Computed effects of sequence swaps in an antibody Fv against a Cro/C1-type HTH DNA-binding domain protein

The target is a Cro/C1-type helix-turn-helix (HTH) DNA-binding domain protein, and the binder is an antibody Fv made of a VH and a VL chain. Structures and outcomes alike are computed, not measured: the effects described here are plausible model predictions that no experiment has confirmed. Residues are numbered sequentially along each chain.

Target sequence: MYHVDVNKLNGKIAERNTTKEALADAIGINRSTFYRRLKTSTLTIRDIHGICKELSLTANEAVEIFLAA

Starting design: VH: EVQLVESGGGLVQPGGSLRLSCVASGLTSDRIKSSWVRQAPGKGLEWVSAIYSYLDYIYYSDSVKGRFTISRDSSMNTLYLQMDSLRVEDTAVYFCARRIGRPASSPPGPSNDSFYWGQGTLVTVSS VL: QSVVTQPPSVSAAPGQKVTISCSGGSFDDKYILVSWYQQLPGTAPKLLIYDNNKRPSGIPDRFSGSKSGTSATLDITGLQTGDEADYYCGTADLNDSGEVFGGGTKLTVL

Computed backbone of the complex, before any changes:
Amino acid sequence: MYHVDVNKLNGKIAERNTTKEALADAIGINRSTFYRRLKTSTLTIRDIHGICKELSLTANEAVEIFLAA
Amino acid sequence: EVQLVESGGGLVQPGGSLRLSCVASGLTSDRIKSSWVRQAPGKGLEWVSAIYSYLDYIYYSDSVKGRFTISRDSSMNTLYLQMDSLRVEDTAVYFCARRIGRPASSPPGPSNDSFYWGQGTLVTVSS
Amino acid sequence: QSVVTQPPSVSAAPGQKVTISCSGGSFDDKYILVSWYQQLPGTAPKLLIYDNNKRPSGIPDRFSGSKSGTSATLDITGLQTGDEADYYCGTADLNDSGEVFGGGTKLTVL
């Protein structure tokens, strides 16, 4: 089943010297909603665009994180 | 210098509609958190709705969800609140409030005076 | 929705210190930031304190804020008659529950 690779996402968050909480705040998602969508792999397309933009992810990084198998 | 000016308030019957506007001058950013906050006569502040211009996430309080619509016109730097199906309990002064949002890599710390309020516009819902 | 609680009123004489409290269950999260607003009679609210303890330009240092545990406080020293106003605490976060304001505290300067 496809899911978000939380370990790779956490790695990118650390590289940018930030946190999941600060990321949620910066893109405009409620923190509890953000955590729930990560855990259940129900991120919206807008959420993913926001995460990619805010963390400056490449297309390949986004595929590895959000389209994990 | 940043200024926010609300307009569009007035007297309306229950079930009616009004459209509020908030025009900003001197504020430019792709990260503007814009809010409507209301205050019923003799009461405290109540948050109504918000839009964050970064990705256009939109939020409503439960008391107005389904009846009110927040929007913006970035070319005019104008915030709108379309209020439909108005009720007597919607009677309040409606304030526009704006602030600049923070990048994820920018930890909490000193910032400029980036939180602004207008003077409000009165909405009266009465039969 | 979160509940944010303030005392309804406080009073003190000119020159004294007053402390206004604000309680919220979410306040012990380090990324939940508390703001304080002053509303003079007949005017719009004005930001006094942001990010728990920071003052915008033009706010004198006799206004100070703090947050610890589930509680936040606004301290006002050297009280002046012009400080008589309603004071609100709240979060500055735009989220699904929006900004949550306390009920407000009326300061009377006697």

The starting design sits across two helices of the target and the loop at G28 to N30. VH supplies most of the modelled contacts. In CDR-H1, R31 forms a salt bridge with target E54. In CDR-H2, Y52, Y54, L55 and Y57 cover target I27 and its neighbours, with Y54 also hydrogen-bonding to target E54. In CDR-H3, the backbone of A104 hydrogen-bonds to target T18 and E54. VL adds Y31, which lies against target E21, and D96, which hydrogen-bonds to target T33. This is the first working design; each variant below is compared with the working design of the moment, which changes only when a variant improves on it.

1. This variant swaps Y to N at position 57 of VH (CDR-H2) and Y to S at position 31 of VL (CDR-L1). Together the swaps are predicted to be strongly deleterious, and the working design stays. VH Y57 covers target I27 to I29 and R46 and hydrogen-bonds to target D47, while VL Y31 rests on target E21. The model finds no dependable placement for the variant, so no new contacts can be read. Replacing two large aromatic side chains with small polar ones probably leaves too little contact surface, though the pair cannot be separated.

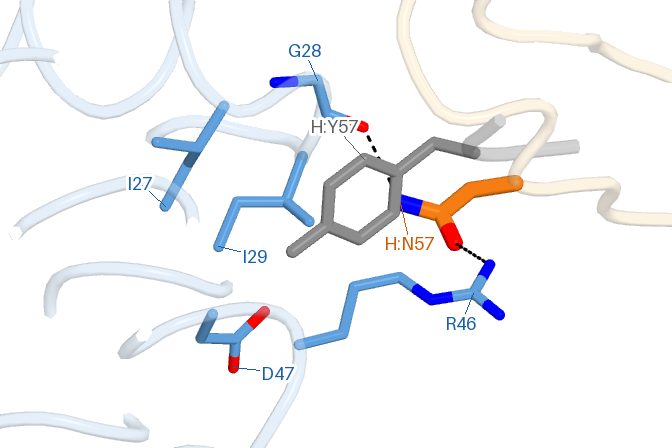
Close-up of Y to N at VH position 57, with the old side chain in gray, the new one in orange and target residues I27, G28, I29, R46 and D47 in blue. Throughout, dashed lines are the polar contacts of just the one model drawn; a bond that most other predictions lack is treated as absent in the text.

2. Y to N at position 57 of VH returns, now beside Y to R at position 31 of VL. This pair is predicted to be neutral, so it is not carried forward. VH N57 gives up the contacts with target D47 but hydrogen-bonds to the backbone of target I27 and still touches R46. VL R31 lies against target Y35, and VL D93 gains a salt bridge with target R31. Since N57 is tolerated here, it cannot alone account for the previous result; the long arginine may offer reach that serine lacks.

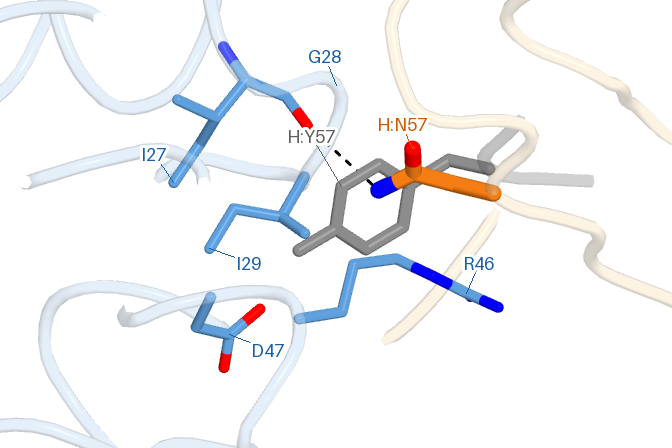
Close-up of Y to N at VH position 57 in the variant that also carries R at VL position 31, with target residues I27, G28, I29, R46 and D47.

3. In VH, Y to W at position 54 (CDR-H2) is combined with S to G at position 105 (CDR-H3). The variant is predicted to diminish binding and is set aside. Y54 lies against target I27 and K53 and hydrogen-bonds to E54; W54 moves to target D25 and A26 as the whole pose shifts. Position 105 is marginal before and after. The bulkier tryptophan may not fit the tyrosine's place, although the second swap clouds the reading.

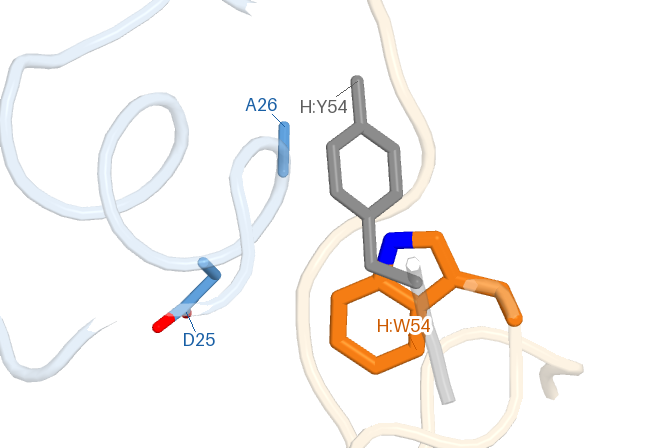
Close-up of Y to W at VH position 54, with the old binder laid onto the new pose and target residues D25 and A26 drawn.

4. Three swaps come together: Y to D at position 54 and A to S at position 104 in VH, and N to S at position 95 in VL (CDR-L3). They are predicted to be harmful, and the working design is kept. The pose shifts, and neither D54 nor S104 holds any lasting contact, so the hydrogen bonds to target T18 and E54 disappear. VL position 95 is clear of the target in both versions. A short, negative aspartate probably suits a site beside target E54 poorly, but the loss cannot be assigned to one swap.

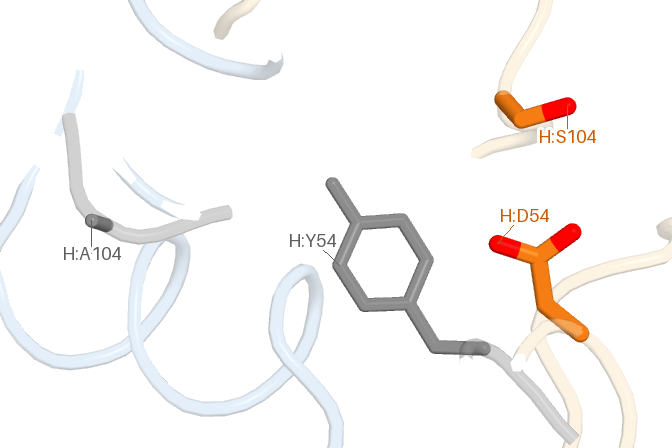
Close-up of A to S at position 104 and Y to D at position 54 in VH, with the old binder laid onto the new pose and no target residue close enough to be drawn.

5. The next variant swaps Y to E at position 54 and R to V at position 102 in VH, and D to H at position 93 in VL. Its predicted effect is severely deleterious, and nothing is carried forward. VH Y54 is the main contact at stake, because R102 only grazes target A26 and VL D93 has no firm partner. With no reliable pose, the new contacts are unknown. Glutamate would bring negative charge close to target E54, a likely but unisolated cause.

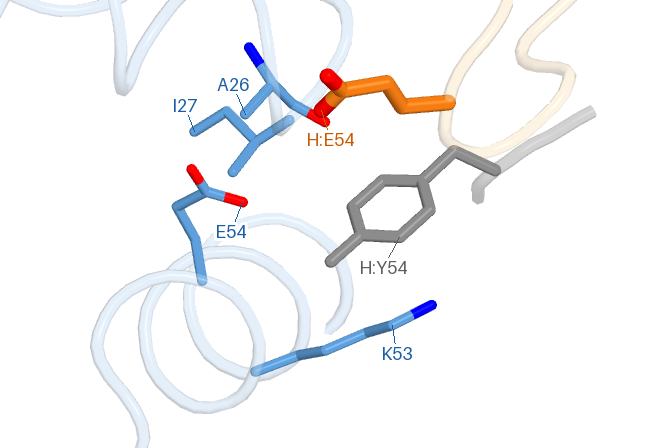
Close-up of Y to E at VH position 54, with target residues A26, I27, K53 and E54.

6. Here R to I at position 102 of VH accompanies N to R at position 95 of VL. Binding is predicted to be greatly diminished, and the working design stands. The contacts do not explain this: VH R102 only skims target A26, VL N95 has no lasting contact, and the variant yields no trustworthy pose.

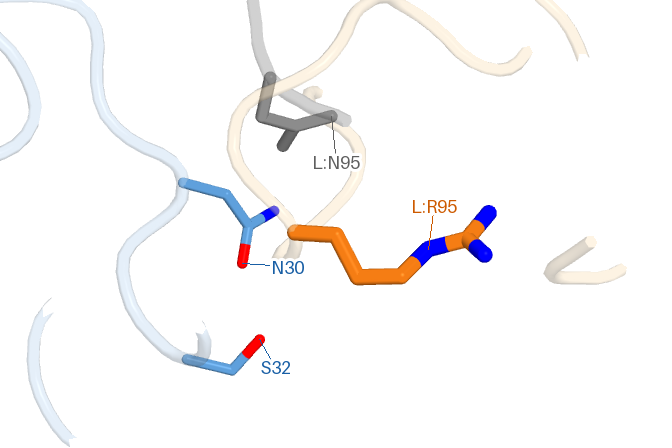
Close-up of N to R at VL position 95, with the variant laid onto the earlier design's pose and target residues N30 and S32 drawn.

7. This variant joins G to V at position 101 of VH (CDR-H3) with L to D at position 94 and N to K at position 95 of VL (CDR-L3). The trio is predicted to boost binding and becomes the working design. None of the three original residues has a firm contact. Now V101 covers target A26, D94 sits loosely near target T33 and R36, and the backbone of K95 hydrogen-bonds to T33. VH K33 also gains a hydrogen bond to the backbone of target G28, while Y54 lets go of I27. Valine's added nonpolar surface against alanine may contribute, but no single swap earns the credit.

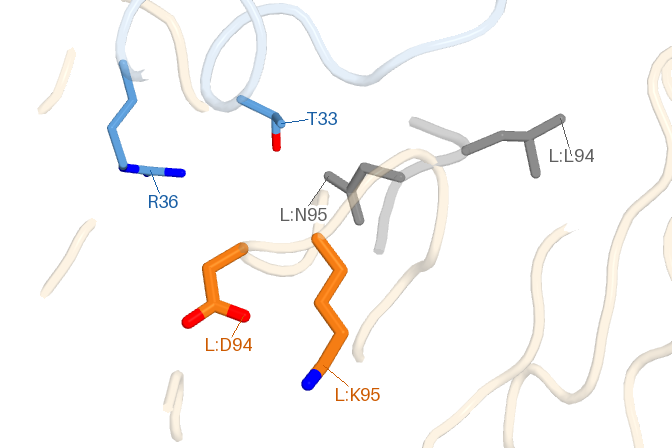
Close-up of L to D at position 94 and N to K at position 95 in VL, with the old binder laid onto the new pose and target residues T33 and R36 drawn.

8. K to S at position 33 of VH (CDR-H1) is paired with Y to M at position 31 of VL. The pair is predicted to be deleterious, so both original residues remain. VL M31 still covers target S32 and Y35, much as tyrosine does. VH S33, however, loses the hydrogen bond to the backbone of target G28, and Y54 loses its backbone bond to K53. Serine is probably too short to replace lysine's reach, though methionine's share is unknown.

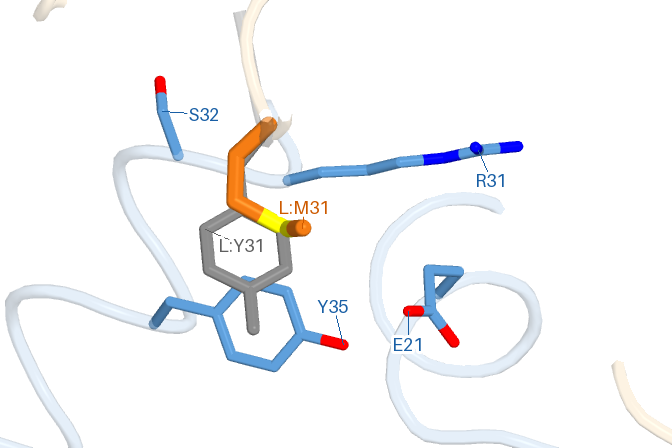
Close-up of Y to M at VL position 31, with target residues E21, R31, S32 and Y35.

9. A variant with R to E at position 31 of VH and G to D at position 98 of VL follows. It is predicted to be highly harmful, and neither swap is retained. VL D98 preserves the backbone hydrogen bond to target N30. In VH, E31 has no salt bridge with target E54, the pose shifts, and Y52 and K33 lose their hydrogen bonds to the backbones of A26 and G28. Two like charges, E31 and target E54, would be expected to repel.

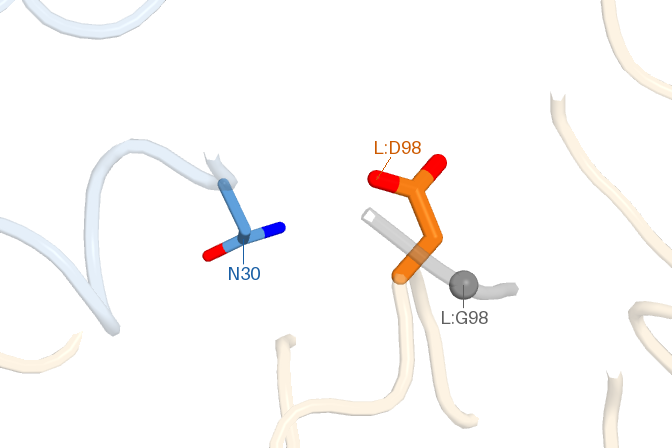
Close-up of G to D at VL position 98, with target residue N30.

10. L to G at position 55 of VH (CDR-H2) is combined with A to S at position 92 and K to D at position 95 in VL. The combination is predicted to weaken binding markedly and is dropped. VL D95 keeps its backbone bond to target T33 and even gains a salt bridge with R36, while S92 has only a faint contact with N30. VH G55 loses all touch with target I27 and G50, as expected of a residue without a side chain. That loss may matter most, but the three swaps are not separated.

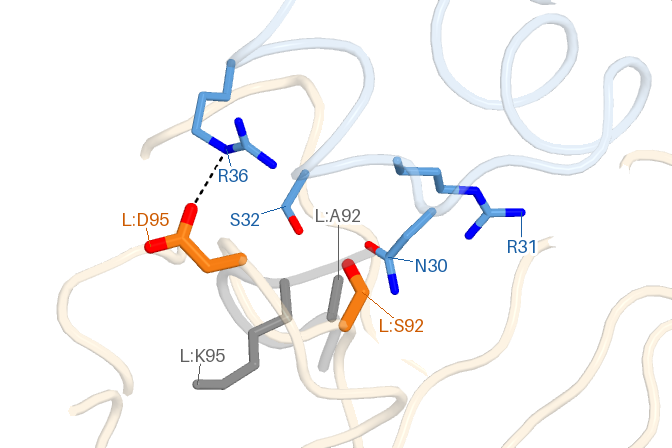
Close-up of K to D at position 95 and A to S at position 92 in VL, with the old binder laid onto the new pose and target residues N30, R31, S32 and R36 drawn.

11. Two neighbours in CDR-L3 of VL change: A to P at position 92 and D to N at position 93. They are predicted to be beneficial, and both enter the working design. P92 rests on target N30 as alanine does, and N93 keeps both backbone and side-chain hydrogen bonds to N30. The one listed gain is a backbone bond from K95 to N30, so the contacts explain the improvement only in part.

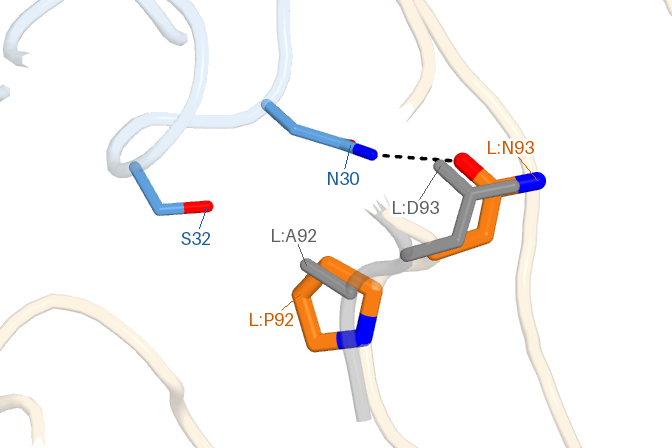
Close-up of D to N at position 93 and A to P at position 92 in VL, with target residues N30 and S32.

12. In VH, I to T at position 58 (CDR-H2) joins N to D at position 112 (CDR-H3). This variant is predicted to be helpful, and both swaps are carried forward. I58 only brushes target R46, whereas the backbone of T58 hydrogen-bonds to it. Position 112 has no lasting contact either way. Polar threonine may sit more comfortably than isoleucine beside a charged arginine, but any contribution from D112 remains open.

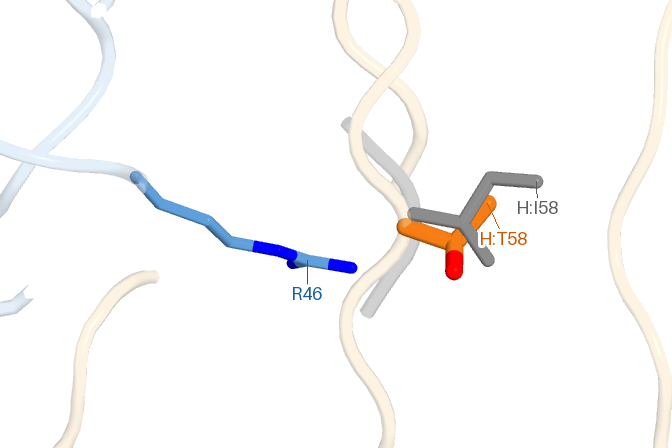
Close-up of I to T at VH position 58, with target residue R46.

13. A to Y at position 104 of VH is tried with N to K at position 93 of VL. The outcome is predicted to be strongly deleterious, leaving the working design unchanged. Y104 covers target T18 and T19 but loses the backbone hydrogen bonds to T18 and E54, and nearby Y54 loses its contacts with E54. VL K93 keeps only the backbone bond to target N30. Tyrosine's bulk probably crowds a place that suits alanine, with K93 a possible second cause.

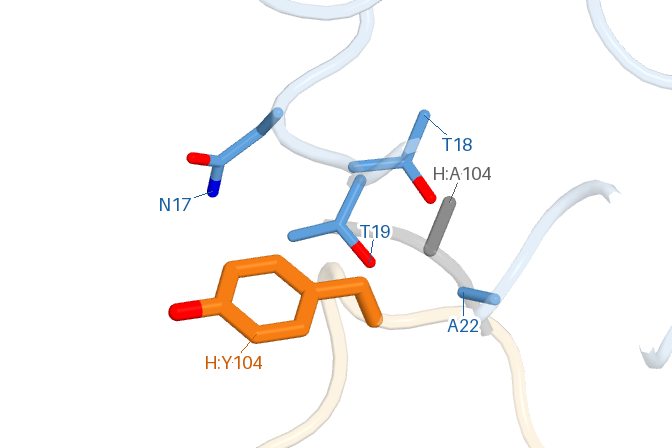
Close-up of A to Y at VH position 104, with the old binder laid onto the new pose and target residues N17, T18, T19 and A22 drawn.

14. Y to N at position 52 of VH (CDR-H2) comes with P to L at position 92 of VL. A large loss of binding is predicted, and neither swap is kept. Y52 hydrogen-bonds to the backbone of target A26 and covers A26, I27 and G28, while VL P92 rests on N30. The variant has no dependable pose. Asparagine is smaller and not aromatic, so it probably cannot cover the same surface, although L92 may also play a part.

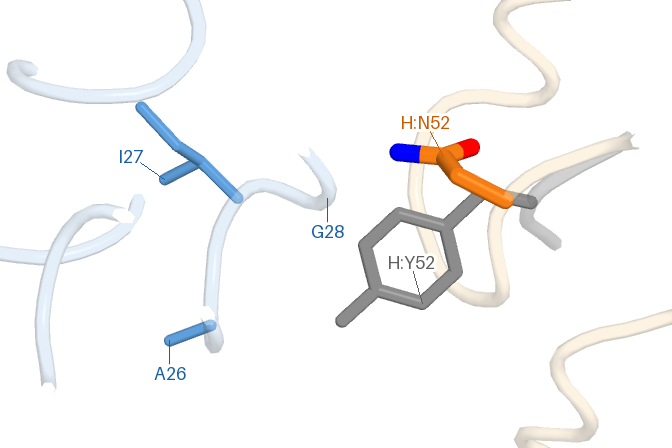
Close-up of Y to N at VH position 52, with the variant laid onto the earlier design's pose and target residues A26, I27 and G28 drawn.

15. Both swaps now fall in CDR-L3 of VL: K to D at position 95 and G to A at position 98. They are predicted to be very harmful and are rejected. A98 keeps its backbone bond to target N30, but D95 loses the backbone bonds to N30 and T33, and N93 loses its side-chain bond to N30. D95 also completes a run of three acids with D94 and D96, whose mutual repulsion may disturb the loop.

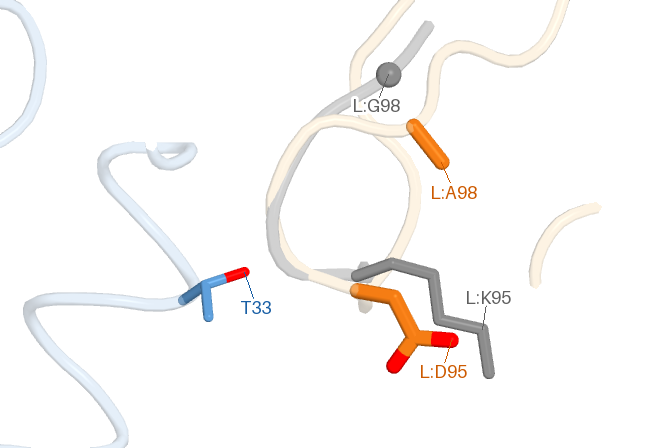
Close-up of K to D at position 95 and G to A at position 98 in VL, with target residue T33.

16. Y to L at position 52 of VH is joined by D to E at position 94 of VL. The pair is predicted to diminish binding severely, so the working design remains as it is. L52 still covers target I27 and G28 but loses A26, including the hydrogen bond to its backbone, which a nonpolar side chain cannot make. VL E94 loses the backbone bond to target R36, so it may share the blame.

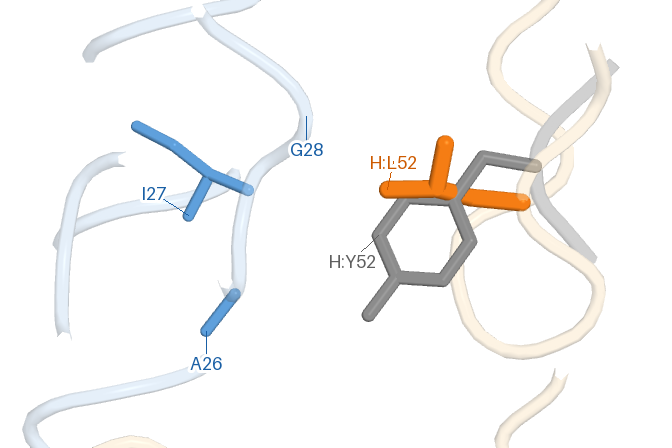
Close-up of Y to L at VH position 52, with target residues A26, I27 and G28.

The best design overall is therefore the variant of paragraph 12, which also carries the swaps of paragraphs 7 and 11. It is predicted to bind far better than the starting design.

Final design: VH: EVQLVESGGGLVQPGGSLRLSCVASGLTSDRIKSSWVRQAPGKGLEWVSAIYSYLDYTYYSDSVKGRFTISRDSSMNTLYLQMDSLRVEDTAVYFCARRIVRPASSPPGPSDDSFYWGQGTLVTVSS VL: QSVVTQPPSVSAAPGQKVTISCSGGSFDDKYILVSWYQQLPGTAPKLLIYDNNKRPSGIPDRFSGSKSGTSATLDITGLQTGDEADYYCGTPNDKDSGEVFGGGTKLTVL

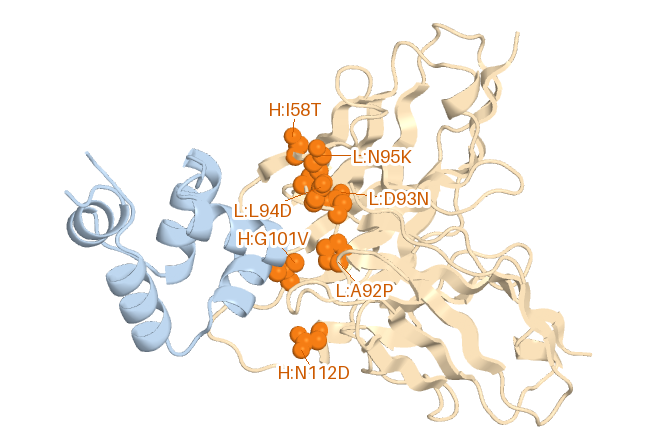
The whole final complex, with the target in pale blue, the binder in pale orange and the side chains that differ from the start as orange spheres.

The predictions favor a binder that covers target A26 to G28 with aromatic and nonpolar side chains and places matched charges and hydrogen bonds around that patch. In VH, tyrosine is favored at position 52, where asparagine and leucine both accompany large losses, and at 54, where tryptophan, aspartate and glutamate all do worse. Leucine at 55 and valine at 101 add nonpolar contact. Positive side chains suit position 31, facing target E54, and position 33, reaching the backbone of G28. Position 104 appears to want a small alanine, and 58 a polar threonine. Position 57 is more forgiving, since asparagine is tolerated in one pairing.

In VL, the stretch from 92 to 98 holds target N30 and its neighbours largely through backbone hydrogen bonds. Proline at 92, asparagine at 93, aspartate at 94 and lysine at 95 form the favored set, while aspartate at 95 appears in two strongly harmful variants. Position 31 favors a side chain with reach: arginine is tolerated, while serine appears in a failed pair. What to avoid, on these predictions, is negative charge facing target E54, bulk at VH 104, and small replacements for the large side chains of CDR-H2. Most of these swaps were made in company, so each lesson is a leaning, not a proven rule.